The target is the HTH-type transcriptional regulator ImmR from Eubacteriales.

Target sequence: MFGERLAELRKLNDDTQQILADKIGFSVWAVRAWEQEKNLPPSDALLAICKLYGTSADYLLGLTDIDPSDEVRKQRQRLTEEEQNEMHRYEEYLLWKRKK

Starting nanobody, numbered sequentially along the chain: QVQLVESGGGLVQPGGSLRLSCAASGFSIGYGNHTWVRQAPGKGPEWIAVILFYGSIIRTDSTKGRFTISRDNAKNTLYLQMTSLKPEDTALYYCAKAYYDDGEFKIDYRGPGTQVTVSS

Modelled complex:
Amino acid sequence: MFGERLAELRKLNDDTQQILADKIGFSVWAVRAWEQEKNLPPSDALLAICKLYGTSADYLLGLTDIDPSDEVRKQRQRLTEEEQNEMHRYEEYLLWKRKK
Amino acid sequence: QVQLVESGGGLVQPGGSLRLSCAASGFSIGYGNHTWVRQAPGKGPEWIAVILFYGSIIRTDSTKGRFTISRDNAKNTLYLQMTSLKPEDTALYYCAKAYYDDGEFKIDYRGPGTQVTVSS
């Protein structure tokens, strides 16, 4: 379960195993072992994965089926490209307005 | 092109303070682990501290809390604040990108270093 969930999150973020390893500061061999479920990551690696991908340890370890990062993706998928652009333009307006 | 460049070294009296800087280019200092290492003449390299991707810090006992590692992601820069400097702190100080493998930290790449000399 952990290995499958990690690999899925990594692929959704367009990271290779090497890129994931580089980002969190571990060897690619460690990442491969975690995805193959030969080892569980140590707690500091688990923390780093959660921070990198915006997920929870509970999801990765199988204590829940709810992935917090998936809810953000589902909300974005419900918006068209034009609607996403409109949200960005409005954000820029609010920041500009705050400066006045 | 990945680069690390140190600055801020120099001559300082015992008991003094220095802040070393390590400017990164070609990658974000906010990813990966980063470390300061020193090498005194005739001695092997001695790592001082590691700041991890998620912000935790691992220190060696030899500096006994006199040195503080930090980073500023907006400036893409790693720092080493040194206080209560002693003559035995005289060394070449360099920063490096590190990763954890097989129970130990290993260096991916490093800068050329900046000299720190503590002398009356």

All structures and outcomes here are computed predictions, with no experimental confirmation.

## Trial 1: p.Tyr54Val

Binder Tyr54, in CDR2, rests against the target's helical residues Asp44, Leu47, Ala48 and Lys51. Does the p.Tyr54Val variant gain or lose affinity compared with the starting design?

Prediction: It gains a great deal and becomes the incumbent, the design on which further replacements are made. Valine lets go of Asp44, keeps the other contacts and adds a backbone hydrogen bond to Lys51, which binder Phe53 now touches too. A compact side chain probably lets the loop settle closer to the helix.

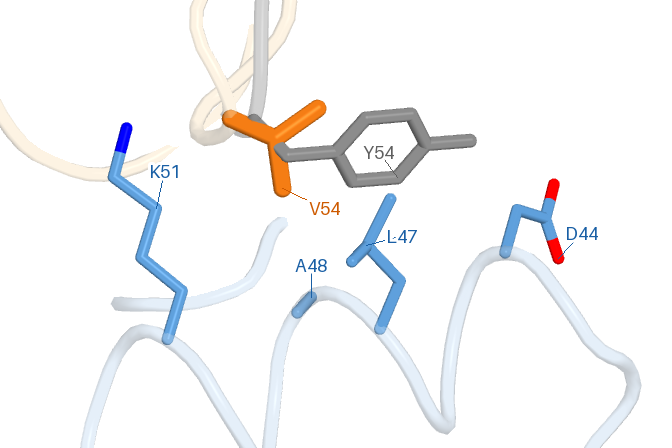
The p.Tyr54Val site, with the old side chain gray, the new one orange and target Asp44, Leu47, Ala48 and Lys51 blue. Each close-up shows one of several predicted models, with close polar atoms joined by dashes; the text goes by what most predictions agree on, which may be fewer bonds.

## Trial 2: p.Leu52Asn

The binder's own Leu52, in CDR2, has no lasting contact with the target. Does p.Leu52Asn impair binding?

Prediction: Yes, binding is impaired. Asparagine finds no partner either, and neighboring Phe53 loses contact with target Lys23. Leucine may help position the loop, and it stays.

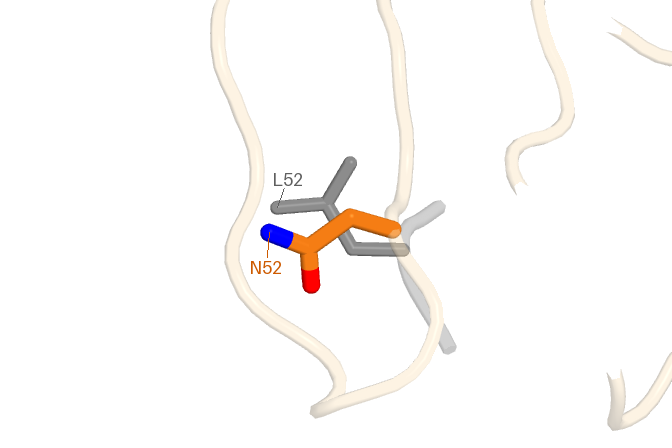
The p.Leu52Asn site, with no target residue close enough to draw.

## Trial 3: p.Tyr100Asp

In CDR3, binder Tyr100 leans on target Phe26 and forms a backbone-to-backbone hydrogen bond with Gly25. Is p.Tyr100Asp worth making?

Prediction: Probably, yes. A gain in binding is expected, and this becomes the incumbent. Aspartate keeps those contacts and adds a backbone bond with target Ser27, while binder Asp101 loses its hydrogen bond to that serine. Better backbone pairing may outweigh the cost of placing a negative charge near target Asp44.

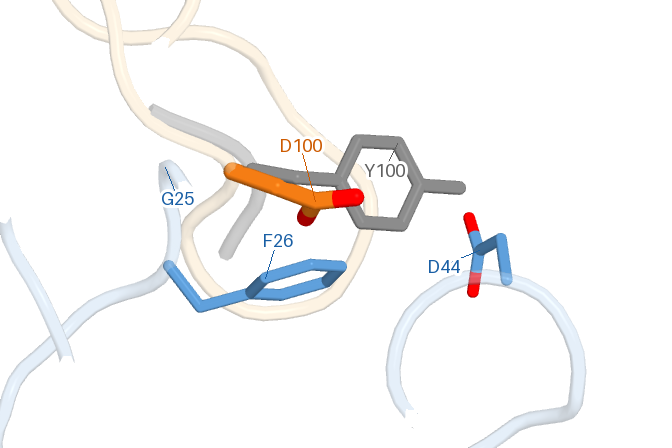
The p.Tyr100Asp site with target Gly25, Phe26 and Asp44.

## Trial 4: p.Phe53Ile

Binder Phe53, in CDR2, nestles among target Lys23, Ile24, Ala48, Lys51 and Leu52, with a backbone hydrogen bond to Lys51. Does p.Phe53Ile weaken the interaction?

Prediction: Yes, severely, and the binder can no longer be placed reliably. Isoleucine is also hydrophobic, so this largely nonpolar patch seems to need the size or flatness of the ring.

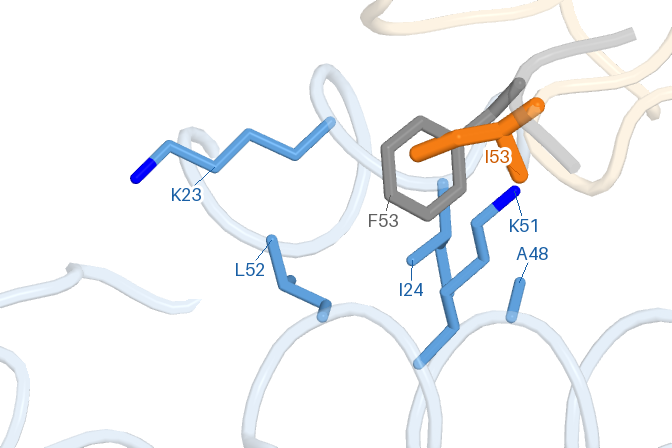
The p.Phe53Ile site with target Lys23, Ile24, Ala48, Lys51 and Leu52.

## Trial 5: p.Gly32Pro, p.Asn33Arg, p.Phe53Leu

In the binder's CDR1, Gly32 pairs its backbone with that of target Lys23, and Asn33 hydrogen-bonds to the backbone of target Gly25. Binder Phe53 covers the nonpolar patch. Does combining p.Gly32Pro, p.Asn33Arg and p.Phe53Leu gain or lose affinity?

Prediction: It loses heavily, with no trustworthy binding arrangement. Proline lacks a backbone NH, arginine is much longer than asparagine, and leucine has no ring. Any of these could contribute.

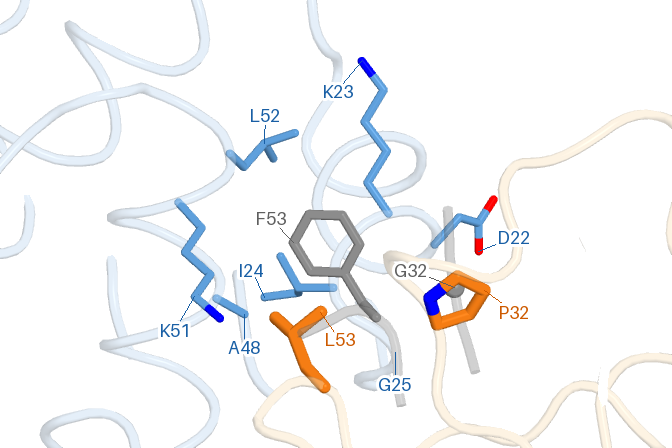
The p.Phe53Leu and p.Gly32Pro sites with target Asp22 to Gly25, Ala48, Lys51 and Leu52.

## Trial 6: p.Tyr31Phe, p.Asn33Leu, p.Phe53Thr

Binder Tyr31, in CDR1, lies against target Lys23 and Leu52, which binder Phe53 also touches, while Asn33 holds target Gly25. Do p.Tyr31Phe, p.Asn33Leu and p.Phe53Thr together impair binding?

Prediction: Yes, greatly, and the modelled complex is too uncertain to read contacts from. Losing the Asn33 amide and the Phe53 ring is a plausible cause, though the effects cannot be separated.

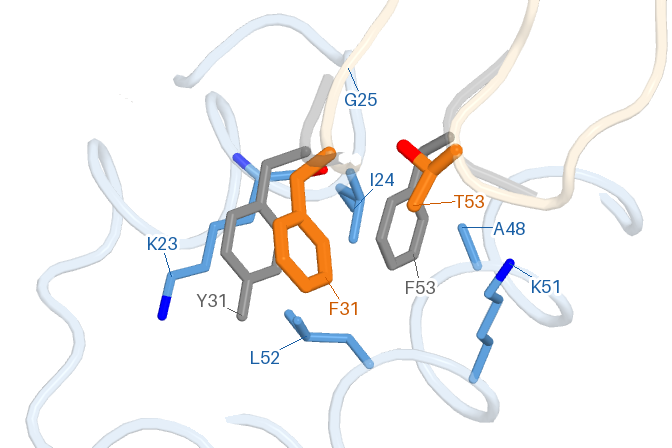
The p.Phe53Thr and p.Tyr31Phe sites, overlaid on the earlier design's pose, with target Lys23 to Gly25, Ala48, Lys51 and Leu52.

## Trial 7: p.Phe105Tyr

Binder Phe105, in CDR3, has no consistent partner on the target. Is p.Phe105Tyr worthwhile?

Prediction: Not for binding, where no change is expected. The added hydroxyl finds nothing on the target to hold, and the incumbent stands.

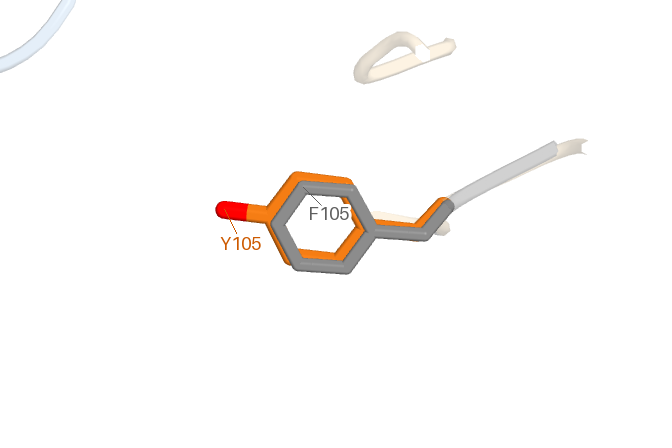
The p.Phe105Tyr site, with no target residue within drawing range.

## Trial 8: p.Ala98Val

Binder Ala98, in CDR3, only grazes target Gly25. Does p.Ala98Val weaken the interaction?

Prediction: No, it is essentially unaffected. Valine makes no persistent contact, suggesting that the original touch matters little. Alanine stays.

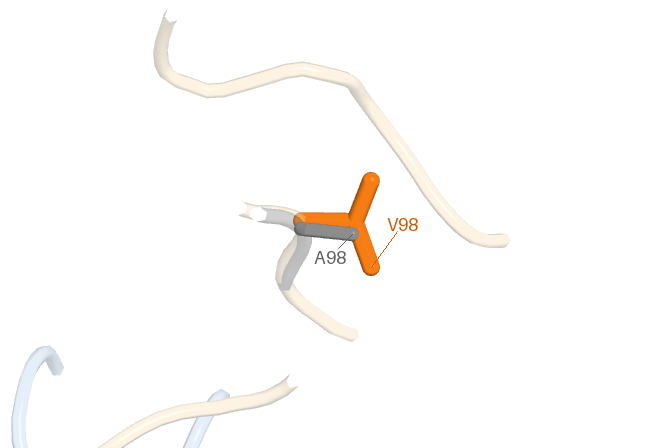
The p.Ala98Val site, with no target residue near enough to show.

## Trial 9: p.Asn33Ala, p.Val54Phe, p.Asp108Gln

Binder Asn33 bonds to target Gly25, Val54 meets target Leu47, Ala48 and Lys51, and Asp108 in CDR3 sits near the like-charged target Asp22. Does a variant with p.Asn33Ala, p.Val54Phe and p.Asp108Gln gain or lose affinity?

Prediction: It loses a great deal. Gln108 gains a hydrogen bond to Asp22, but Ala33 merely brushes Gly25, Phe54 trades Ala48 for target Asp44, and binder Phe53 loses its hold on Lys51. The losses apparently outweigh any benefit from glutamine, whose own effect is unknown.

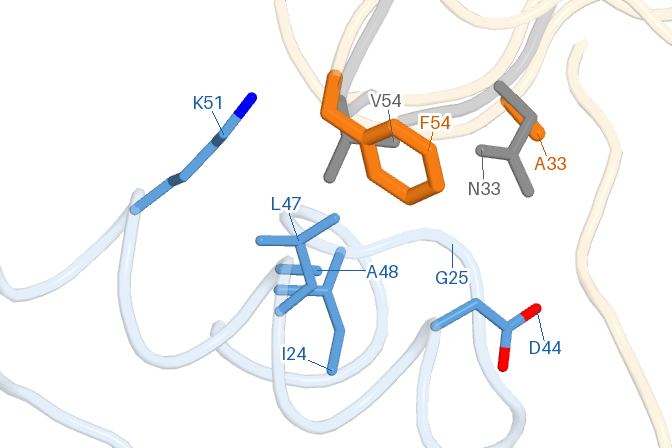
The p.Val54Phe and p.Asn33Ala sites with target Ile24, Gly25, Asp44, Leu47, Ala48 and Lys51.

## Trial 10: p.Lys106Glu

Binder Lys106, in CDR3, does not regularly touch the target. Does reversing its charge with p.Lys106Glu impair binding?

Prediction: No, binding is left intact. Glutamate is equally unengaged, so charge here seems unimportant. The incumbent is unchanged.

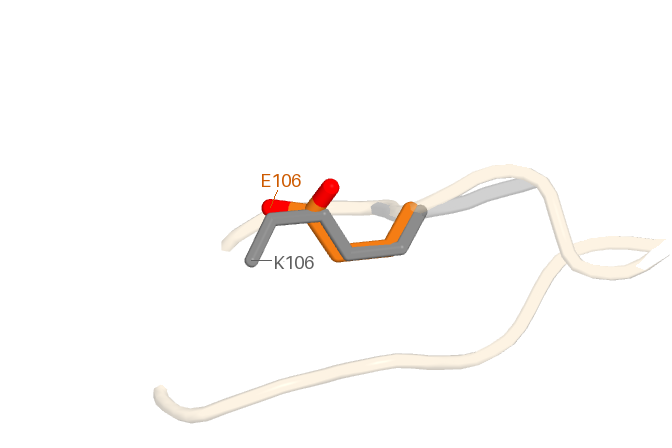
The p.Lys106Glu site, with no target residue close enough to appear.

## Trial 11: p.Lys97His

Binder Lys97, at the start of CDR3, donates a hydrogen bond to the backbone of target Asp22. Is p.Lys97His worth a try?

Prediction: Probably not, as binding is expected to fall. Histidine only skims Asp22, likely lacking lysine's reach, and binder Arg71 now lies near another positive charge, target Lys51.

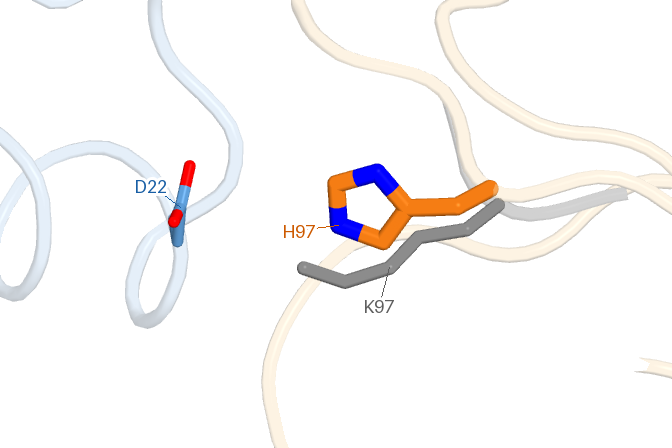
The p.Lys97His site with target Asp22.

## Trial 12: p.Asn33Tyr

The small amide of binder Asn33 bonds to the backbone of target Gly25. Does p.Asn33Tyr weaken the interaction?

Prediction: Yes, sharply. Tyrosine lies against target Gly25 and Phe26 without that hydrogen bond. Binder Gly32 gains a backbone bond with target Asp22, while Tyr31 leaves target Leu52, suggesting that the bulky ring shifts CDR1.

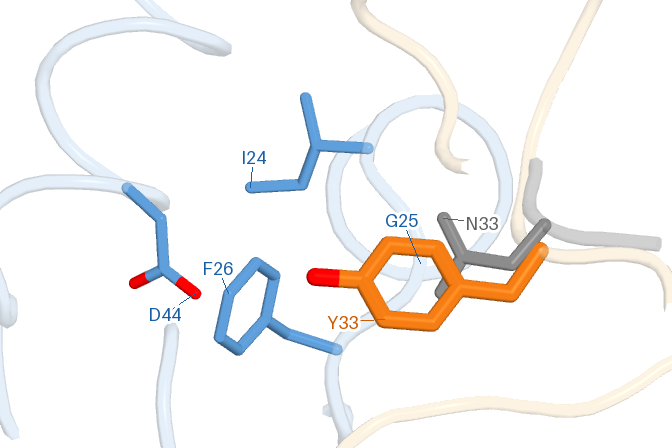
The p.Asn33Tyr site with target Ile24, Gly25, Phe26 and Asp44.

## Trial 13: p.Ser28Asp, p.Asp100Lys, p.Phe105Tyr

Binder Asp100 runs along target Gly25 to Ser27, close to the negative target Asp44. Binder Ser28, in CDR1, and Phe105 have no stable target contacts. Does combining p.Ser28Asp, p.Asp100Lys and p.Phe105Tyr gain or lose affinity?

Prediction: It gains affinity, and all three replacements enter the incumbent. Lys100 keeps the loop contacts and forms a salt bridge with Asp44. Binder Asp101 regains its hydrogen bond to Ser27, although Phe53 loses its backbone bond to target Lys51.

Turning repulsion into attraction is a likely explanation, since Asp28 and Tyr105 stay off the target and p.Phe105Tyr alone is neutral. Still, this trial does not isolate the lysine.

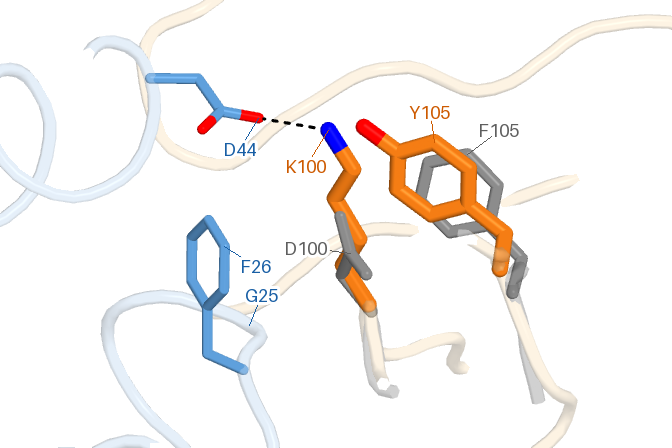
The p.Asp100Lys and p.Phe105Tyr sites with target Gly25, Phe26 and Asp44.

## Trial 14: p.Tyr31Asp, p.Tyr99Leu, p.Tyr105Pro

Binder Tyr31 touches target Lys23 and Leu52, Tyr99 in CDR3 covers target Gly25 to Ser27, and Tyr105 has no regular partner. Do p.Tyr31Asp, p.Tyr99Leu and p.Tyr105Pro together impair binding?

Prediction: Yes, badly, and no convincing docked position emerges. Rings at the interface disappear and proline may distort CDR3, but no single replacement can be blamed.

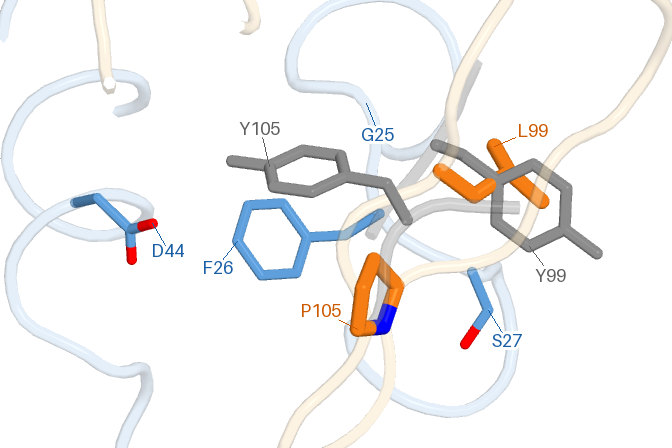
The p.Tyr99Leu and p.Tyr105Pro sites with target Gly25, Phe26, Ser27 and Asp44.

## Trial 15: p.Val54Phe

Binder Val54 sits against target Leu47, Ala48 and Lys51. Is p.Val54Phe worth making on its own?

Prediction: Probably not, since computed binding falls. Phenylalanine keeps those contacts and reaches target Asp44, as the original tyrosine does. Both rings fare worse than valine, suggesting that bulk fits poorly here even when it touches more.

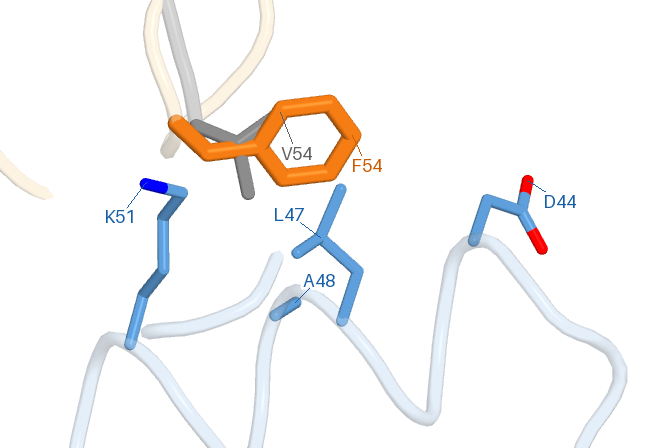
The p.Val54Phe site with target Asp44, Leu47, Ala48 and Lys51.

## Trial 16: p.Phe53Leu

In the incumbent, Phe53 spans target Ile24, Ala48, Lys51 and Leu52. Does p.Phe53Leu alone weaken the interaction?

Prediction: Yes, by a wide margin. Leucine reaches only Ile24 and Ala48, and binder Tyr99 slips off target Ser27. Like isoleucine, it appears unable to fill the space that the ring occupies.

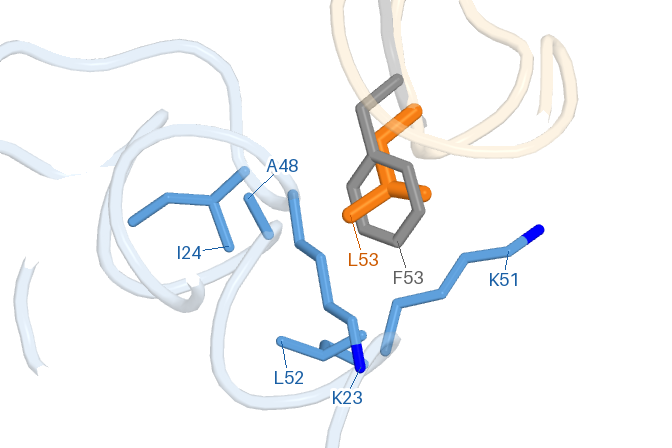
The p.Phe53Leu site with target Lys23, Ile24, Ala48, Lys51 and Leu52.

## Trial 17: p.Lys100His

Binder Lys100 pairs its backbone with target Gly25 and Ser27, touches Phe26 and forms a salt bridge with Asp44. Does p.Lys100His gain or lose affinity?

Prediction: It loses affinity. Histidine, shorter and mostly uncharged, retains the loop contacts but not the salt bridge, which supports a role for that charge pair.

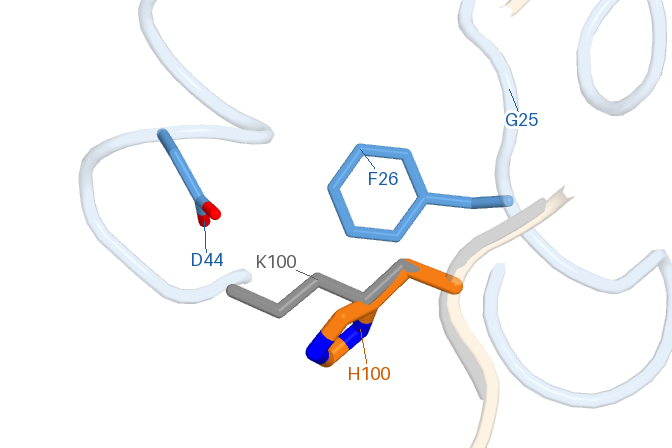
The p.Lys100His site with target Gly25, Phe26 and Asp44.

## Trial 18: p.Asn33Ala, p.Val54Phe, p.Lys100Arg

Binder Asn33 holds target Gly25, Val54 meets the target helix, and Lys100 pairs with target Asp44. Do p.Asn33Ala, p.Val54Phe and p.Lys100Arg together impair binding?

Prediction: Yes, severely. Arginine preserves the salt bridge and Phe54 the helix contacts, but Ala33 hardly reaches Gly25. Binder Phe53 also loses target Ile24, and Tyr99 loses Gly25. The p.Val54Phe replacement is costly alone, and the missing Asn33 bond may add to the damage, as in trial 9.

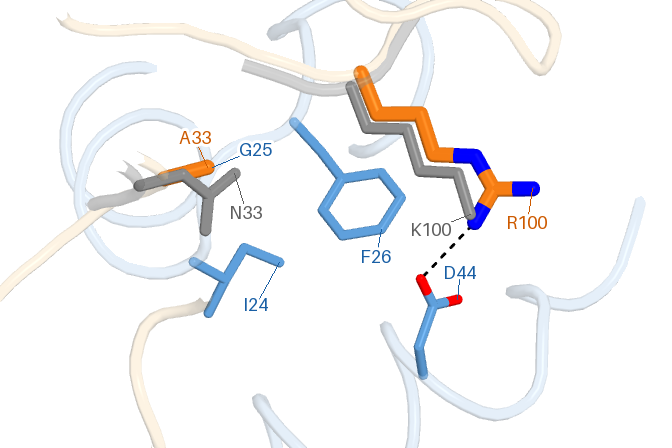
The p.Lys100Arg and p.Asn33Ala sites with target Ile24, Gly25, Phe26 and Asp44.

## Trial 19: p.Tyr31Phe

Binder Tyr31 rests on target Lys23 and Leu52. Is removing its hydroxyl with p.Tyr31Phe worth it?

Prediction: Not for binding, which is expected to stay about the same. Phenylalanine makes the same contacts, so the hydroxyl looks dispensable. The incumbent keeps tyrosine.

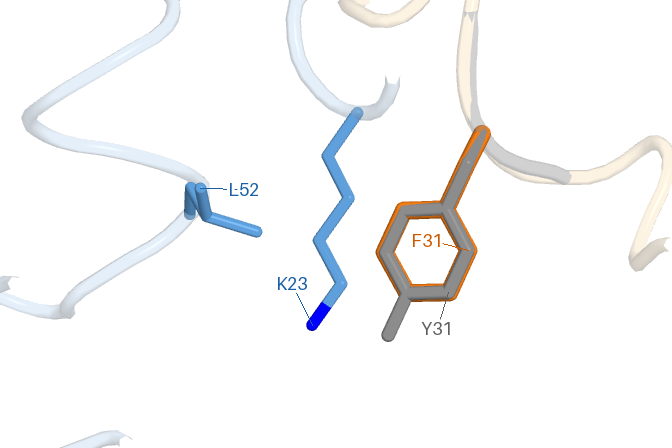
The p.Tyr31Phe site with target Lys23 and Leu52.

## The resulting design

The best design comes from trial 13 and is predicted to bind far better than the start, from which it differs by p.Ser28Asp, p.Tyr54Val, p.Tyr100Lys and p.Phe105Tyr.

Final sequence: QVQLVESGGGLVQPGGSLRLSCAASGFDIGYGNHTWVRQAPGKGPEWIAVILFVGSIIRTDSTKGRFTISRDNAKNTLYLQMTSLKPEDTALYYCAKAYKDDGEYKIDYRGPGTQVTVSS

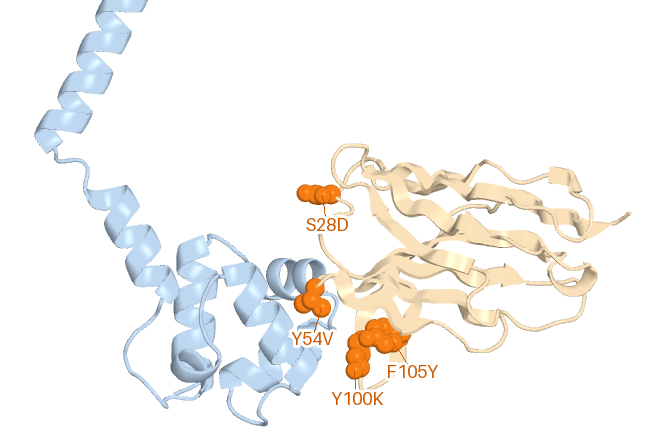
The whole final complex, with the target pale blue, the binder pale orange and side chains that differ from the start as orange spheres.

## What this target wants

Against the target's nonpolar patch around Ile24, Ala48 and Leu52, the predictions favor phenylalanine at binder position 53, with a compact valine beside it at 54. Either tyrosine or phenylalanine serves at binder position 31.

Along the target's Asp22 to Ser27 stretch, they favor hydrogen bonds to the backbone, made by the binder's small Asn33 amide, its long Lys97 side chain and its main chain at 32 and 100. Lysine at 100 also complements target Asp44. Binder Gly32 and Tyr99 look worth keeping, though neither is tested alone, while the single replacements at 98, 105 and 106 make little difference.

The predictions argue against aliphatic substitutes for the binder's Phe53, aromatic bulk at 33 or 54, and histidine at 97 or 100. They also favor keeping binder Leu52 over asparagine, even though it has no direct hold on the target.